Biochemist: The target is a cytidyltransferase-like domain-containing protein.

Target sequence: MKTVFVNGTFDILHPGHIELFRVARSLGDRVIVATDSDVKIKKDKGQTKPINDLCYRISMLESIKYIDAVHYFNDRKGLEDLIRVYTPDILLLGNDWENGDVVGKDIVKDVRFLPRVGDYSSSSIIKKILINNLD

Starting nanobody, numbered sequentially: QVQLVESGGGLVQAGGSLRLSCAASGRTSGIYLMGWFRQAPGKEREFVAVVYWRSGRTDYAHSVKGRFTISRDNAKNTVYLQMNSLKPEDTAVYYCAVYRQLEGESSTLYWGQGTQVTVSS

Structure prediction before any mutation:
Amino acid sequence: MKTVFVNGTFDILHPGHIELFRVARSLGDRVIVATDSDVKIKKDKGQTKPINDLCYRISMLESIKYIDAVHYFNDRKGLEDLIRVYTPDILLLGNDWENGDVVGKDIVKDVRFLPRVGDYSSSSIIKKILINNLD
Amino acid sequence: QVQLVESGGGLVQAGGSLRLSCAASGRTSGIYLMGWFRQAPGKEREFVAVVYWRSGRTDYAHSVKGRFTISRDNAKNTVYLQMNSLKPEDTAVYYCAVYRQLEGESSTLYWGQGTQVTVSS
Repeated sequence: MKTVFVNGTFDILHPGHIELFRVARSLGDRVIVATDSDVKIKKDKGQTKPINDLCYRISMLESIKYIDAVHYFNDRKGLEDLIRVYTPDILLLGNDWENGDVVGKDIVKDVRFLPRVGDYSSSSIIKKILINNLD
Repeated sequence: QVQLVESGGGLVQAGGSLRLSCAASGRTSGIYLMGWFRQAPGKEREFVAVVYWRSGRTDYAHSVKGRFTISRDNAKNTVYLQMNSLKPEDTAVYYCAVYRQLEGESSTLYWGQGTQVTVSS
């Protein structure tokens, strides 16, 4: 029926990520996920990121029942090329990107944004771990 | 530079089979994906099948799954597409592609010249 493409770092997986993938599966019969390489994340977010390296993140993503294929990309061009490879019908993103620069917007007509589910984020998990271990 | 040479296209009756091949030459280190796309007249190029070059994992478009099989020969830098139970809707120019990608480097997508597949009713 339709191919849905989703990209993100997906460093510390949480229920918000799982909901994103579940919605992707509800929109199409093929779900392709691309994740940033470690080099790209360090450039974008600094040397302390990612918490989980590329091999780890791919292994975790490949285990999710909603996802059919997992890839990585090093830069904007690599992400655009993956989108051209799969020719997806839908780009699905979290709503934090609604007013941002969406890679693939000029390639794929149907761009959708998922509302945030609860207070889940990788940053909030890290903060909670730090707080809980300082007493 | 990666050069791609497709072969195996032709005319076949509906229900028949064809086997496409594509050999890559030149700068073949760093092949991440190799696969097949097709373009029917007046339509956009569409994904058909890819193989992850290192692991041998495969992925297929829904429209061809169960009928087409992609395989690879790493020693020859060659990918194959076995097309069975062909339908008139499979009529298209079939393009081989190589997606060259190493972590930390810019990627490049290379295309072949295409081979015509025509399925008559």

All structures and binding effects here are model predictions, so experiments might show something different.

What does Y32->H do in the nanobody's CDR1?

Structural biologist: Predicted binding is sharply reduced. The tyrosine hydrogen-bonds to target H71 and rests against H71 and Y72. With the smaller histidine, the model finds no reliable binding arrangement.

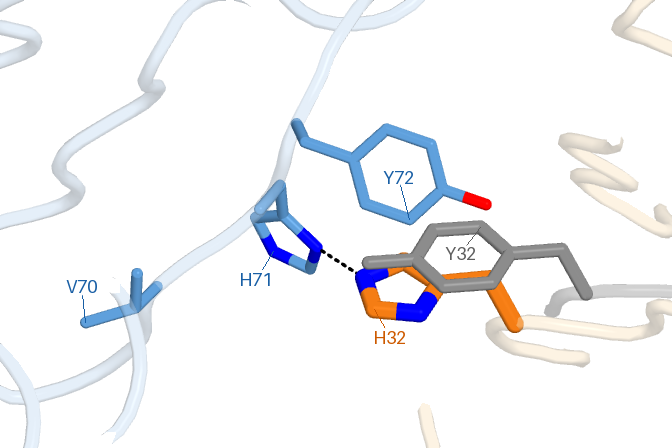
Y32->H near target V70, H71 and Y72, with the old side chain gray, the new one orange and target residues blue. These views use one predicted model apiece and draw its polar contacts as dashes; only those that persist from model to model count as bonds in the text.

Biochemist: And L109->Y in CDR3?

Structural biologist: It is computed to be strongly unfavorable. Leucine makes a hydrophobic contact with target V85. Tyrosine may suit that spot poorly, but the variant's placement is too uncertain to tell why.

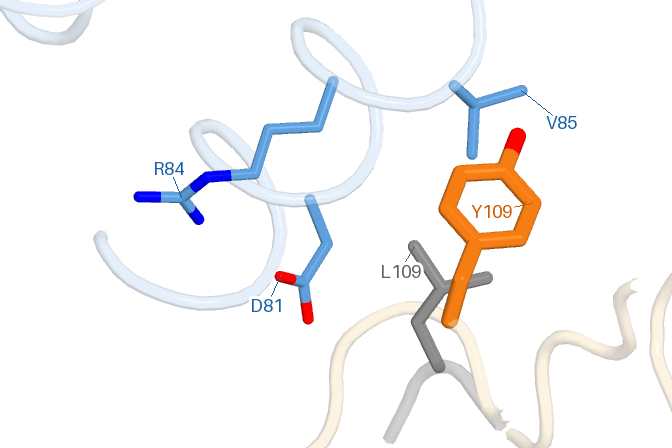
L109->Y, overlaid on the parent's pose, near target D81, R84 and V85.

Biochemist: What about Q101->V, also in CDR3?

Structural biologist: Predicted affinity is much lower. Valine still touches target Y72 but cannot make glutamine's hydrogen bond to its backbone. Binder E103 also loses contacts with target S37, D38 and Y72, suggesting that glutamine helps position the loop.

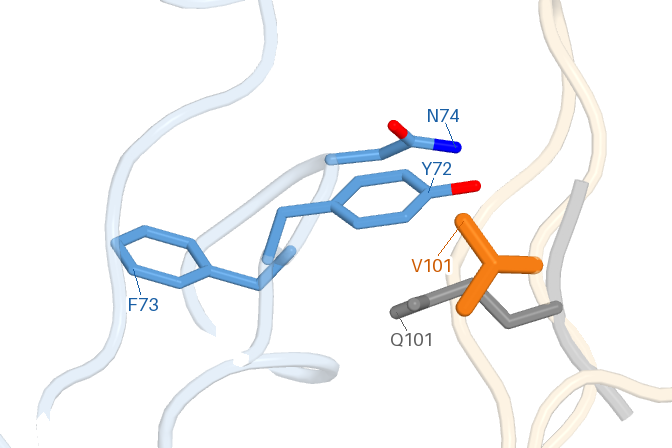
Q101->V beside target Y72, F73 and N74.

Biochemist: How does Y32->F fare?

Structural biologist: It is a far poorer predicted binder, with no dependable placement on the target. Phenylalanine keeps the ring and lacks only the hydroxyl, so the hydrogen bond to target H71 probably matters.

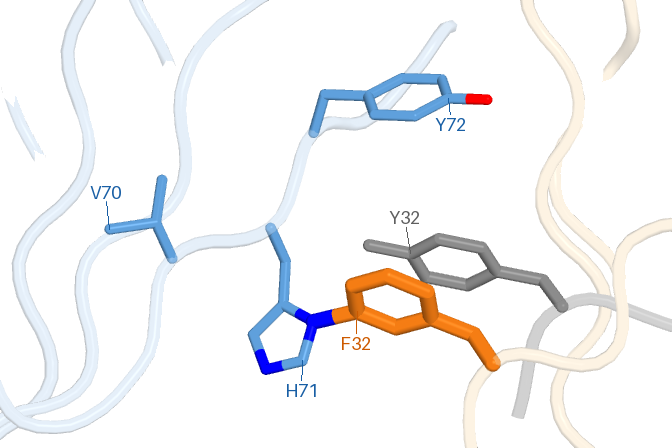
Y32->F beside target V70, H71 and Y72.

Biochemist: What happens with the CDR3 charge reversal E105->K?

Structural biologist: Predicted binding is essentially unchanged. Either residue bonds to target N74 through its own backbone, which may explain the indifference to charge. Binder S106 loses a hydrogen bond to target D75 at no evident cost. The parent sequence stays.

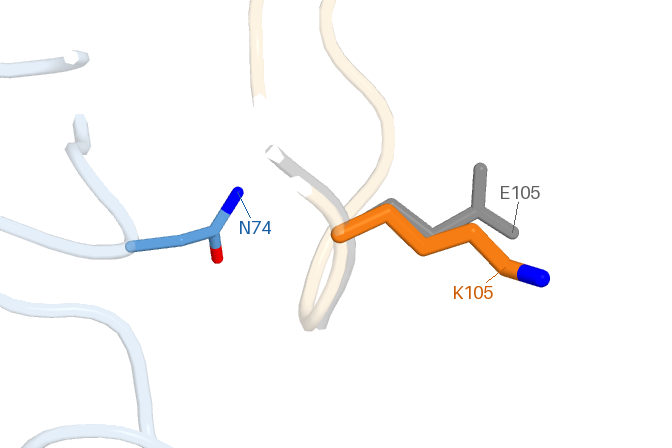
E105->K beside target N74.

Biochemist: And Y99->I in CDR3?

Structural biologist: Predicted binding is improved. Tyrosine bonds to the backbone of target G78 and lies against D81 and L82. Isoleucine gives those up and meets V85, so a compact hydrophobic group seems to suit this helix face. This design becomes the parent sequence.

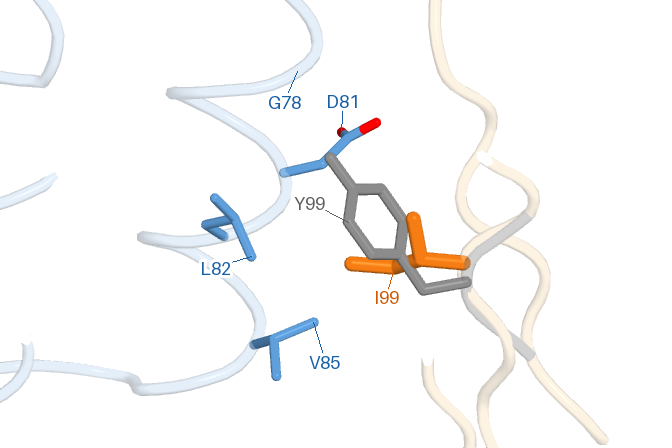
Y99->I near target G78, D81, L82 and V85.

Biochemist: What about Y52->V + T108->G, in CDR2 and CDR3?

Structural biologist: The pair is computed to be favorable, and both enter the parent sequence. Valine loses tyrosine's bond to the target V70 backbone and only grazes H71. Position 108 stays marginal to target K77 and D81. Meanwhile, binder I99 gains contact with target L82, and binder S107 bonds to target D75. CDR3 may settle differently, but neither substitution can be credited alone.

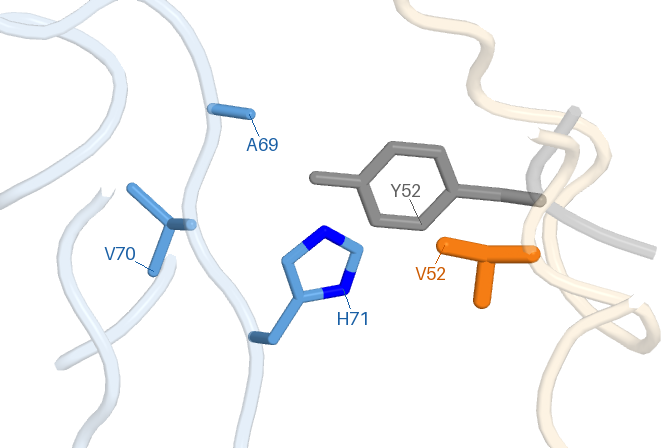
Y52->V near target A69, V70 and H71.

Biochemist: How does L33->M + G108->V compare, in CDR1 and CDR3?

Structural biologist: It is markedly inferior by the score. Methionine reaches target H71, which leucine only brushes, and position 108 still makes little contact. Binder S107 loses its backbone bond to target D75, and binder R57 fits less closely against target E62. Other contacts form, so the cause is unclear.

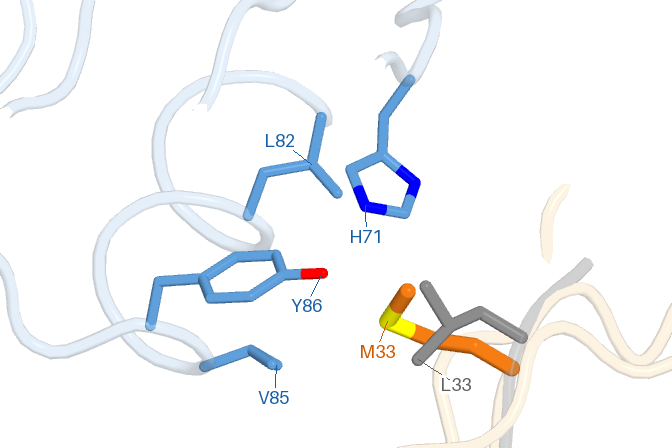
L33->M near target H71, L82, V85 and Y86.

Biochemist: And D59->Y in CDR2?

Structural biologist: Predicted affinity is about the same. Aspartate makes a salt bridge with target R30, bonds to Y86 and touches A69. Tyrosine instead lies along D68, A69 and H71 and bonds to the V70 backbone. The two sets apparently balance, and the parent sequence keeps aspartate.

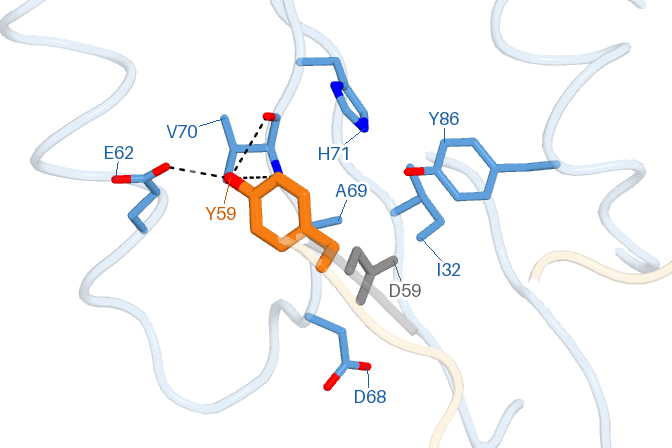
D59->Y near target D68, A69, V70, H71 and Y86.

Biochemist: What does L102->P do in CDR3?

Structural biologist: It gives a better predicted binder and is carried into the parent sequence. Both residues hardly meet target N74, but neighboring Q101 gains hydrogen bonds with N74, and binder Y32 gains one to the target Y72 backbone. Proline restricts the backbone, perhaps holding the loop in a useful shape.

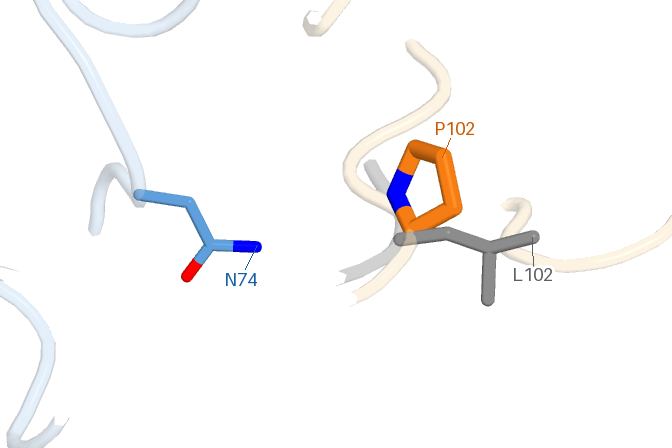
L102->P beside target N74.

Biochemist: And S107->K, further along that loop?

Structural biologist: Predicted binding is reduced. Serine bonds to target D75 through both backbone and side chain, and sits against K77. Lysine keeps no stable contact despite the acidic residues nearby, and binder Q101 loses its bonds with target N74. A short polar group seems to fit better.

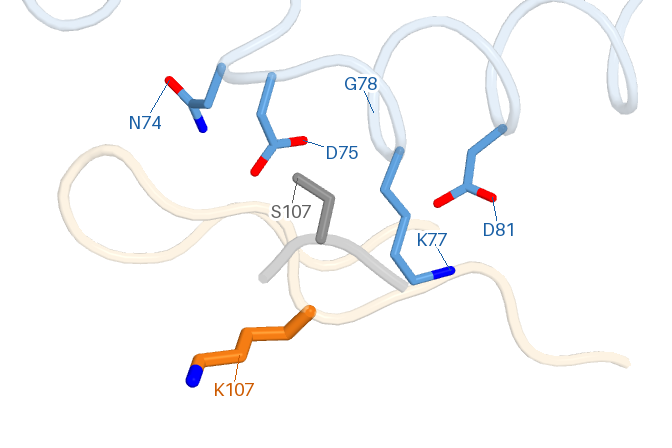
S107->K near target D75, K77 and D81.

Biochemist: What about I99->K?

Structural biologist: Predicted affinity is far lower. Isoleucine now covers target D81, L82 and V85. Lysine touches G78, D81 and L82, but misses V85 and forms no salt bridge. Placing a charge against this partly hydrophobic patch is probably costly.

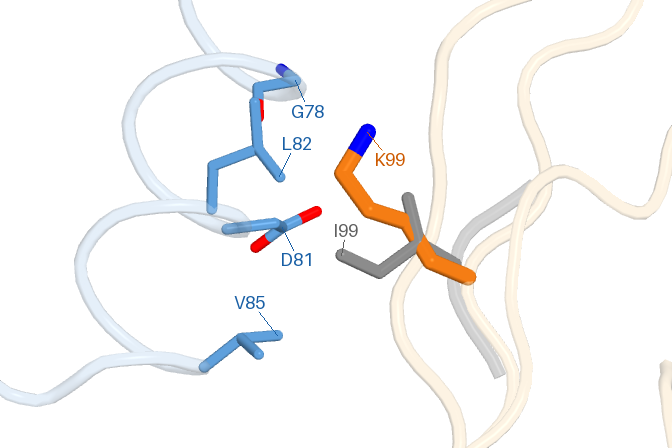
I99->K near target G78, D81, L82 and V85.

Biochemist: How does Y32->R + L109->Y fare?

Structural biologist: Together they are computed to be very unfavorable. Arginine keeps the contacts with target Y72 but loses H71. The new tyrosine touches target D81, R84 and V85 but lacks leucine's backbone bond to D81. Binder Q101 also loses its bonds to the target backbone. This design alone cannot divide the blame.

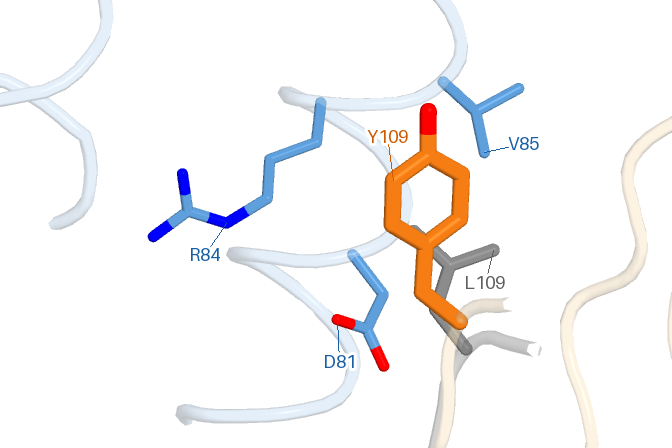
L109->Y beside target D81, R84 and V85.

Biochemist: And Y32->W + Q101->L?

Structural biologist: That is a much poorer predicted binder. Tryptophan retains the bond to target H71 and contact with H71 and Y72, but not the Y72 backbone bond. Leucine touches Y72 and loses all of glutamine's hydrogen bonds. That echoes valine at 101, though either substitution could contribute.

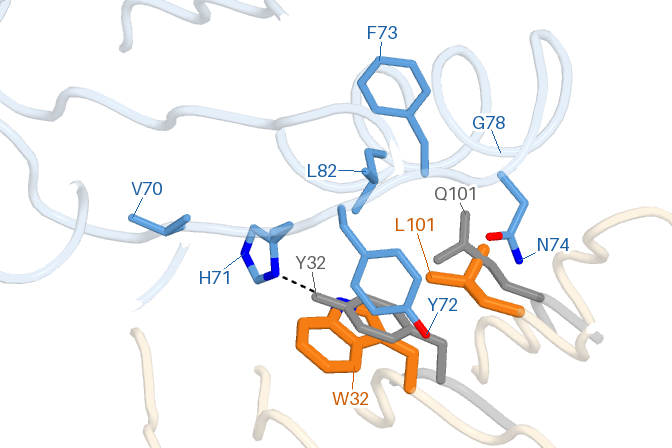
Y32->W + Q101->L near target H71, Y72, F73 and N74.

Biochemist: What about Y32->R alone?

Structural biologist: It is inferior by the score. Arginine again holds target Y72 without H71, and binder Q101 trades its bonds to the target backbone for others with N74 and D75. The drop is smaller than with L109->Y included, so that substitution appears to carry its own cost.

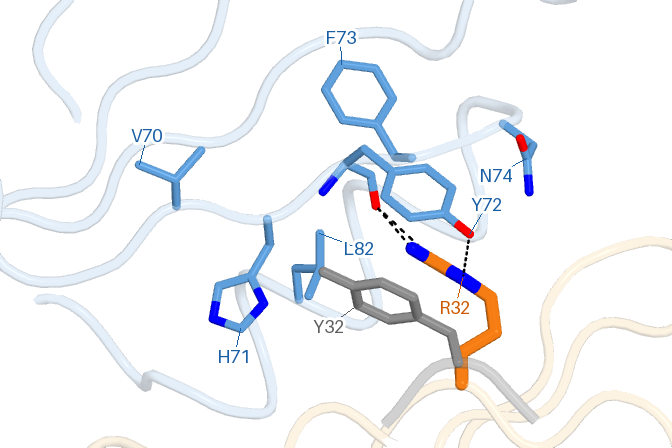
Y32->R near target H71, Y72 and N74.

Biochemist: What does P102->D do?

Structural biologist: Predicted affinity is lower. Aspartate, like proline, scarcely reaches target N74, but binder Q101 loses the N74 bonds that arrived with proline. This supports an indirect role through loop shape.

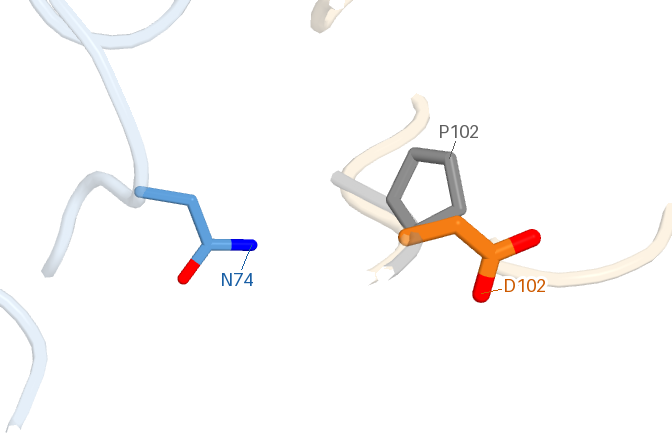
P102->D beside target N74.

Biochemist: And S107->L + L109->V?

Structural biologist: Predicted binding is greatly reduced. Leucine at 107 gives up the bonds to target D75, meeting K77, G78 and D81 instead. The shorter valine still touches D81 but loses the backbone bond to it and the V85 contact. Binder I99 also leaves target D81 and L82. The substitutions' separate effects are unresolved.

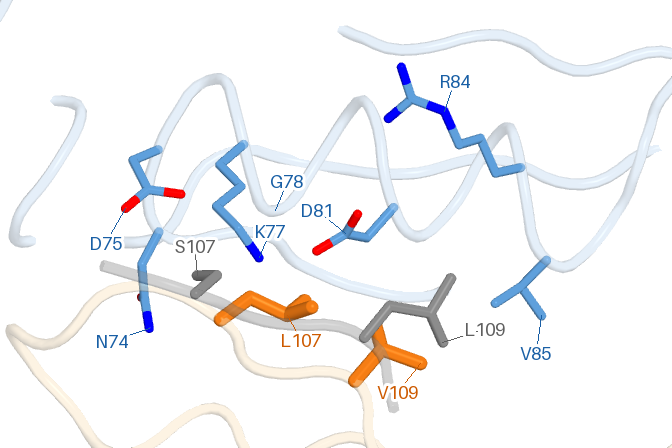
S107->L + L109->V near target D75, K77, D81 and V85.

Biochemist: Which design is best overall?

Structural biologist: The one carrying Y52->V + Y99->I + L102->P + T108->G. It is a far better predicted binder than the start, with a confidently modelled interface.

Its sequence: QVQLVESGGGLVQAGGSLRLSCAASGRTSGIYLMGWFRQAPGKEREFVAVVVWRSGRTDYAHSVKGRFTISRDNAKNTVYLQMNSLKPEDTAVYYCAVIRQPEGESSGLYWGQGTQVTVSS

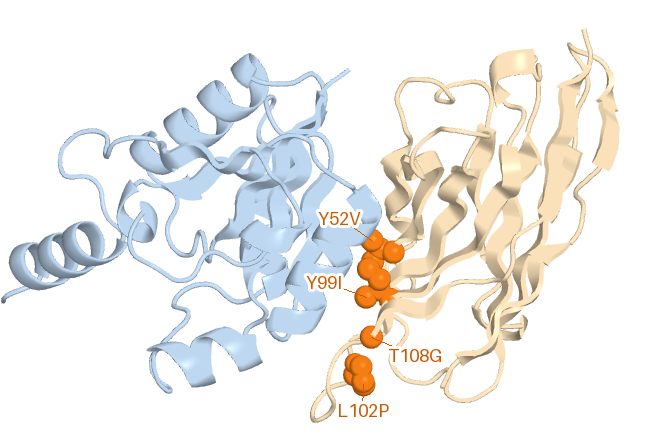
The whole final complex, with the target pale blue, the binder pale orange and side chains that differ from the start as orange spheres.

Biochemist: What does this target want from a binder?

Structural biologist: Along the target stretch from H71 to N74, the predictions favor well-placed hydrogen bonds. Binder Y32 supplies a ring and a hydroxyl, while Q101 bonds to the target backbone, apparently helped by proline at 102.

Against the target helix bearing D81, L82 and V85, they favor medium-sized aliphatic side chains, I99 and L109, with small, polar S107 reaching target D75 nearby. Binder F37 and F47 add framework contacts with target V85 and Y86, and binder R57 pairs with target E62, though none of these is varied.

There is latitude at binder positions 59 and 105, and valine at 52 with glycine at 108 is favored as a pair. The predictions argue against replacing Y32, even with another aromatic, and against a nonpolar residue at 101, aspartate at 102, lysine at 99 or 107, and tyrosine at 109.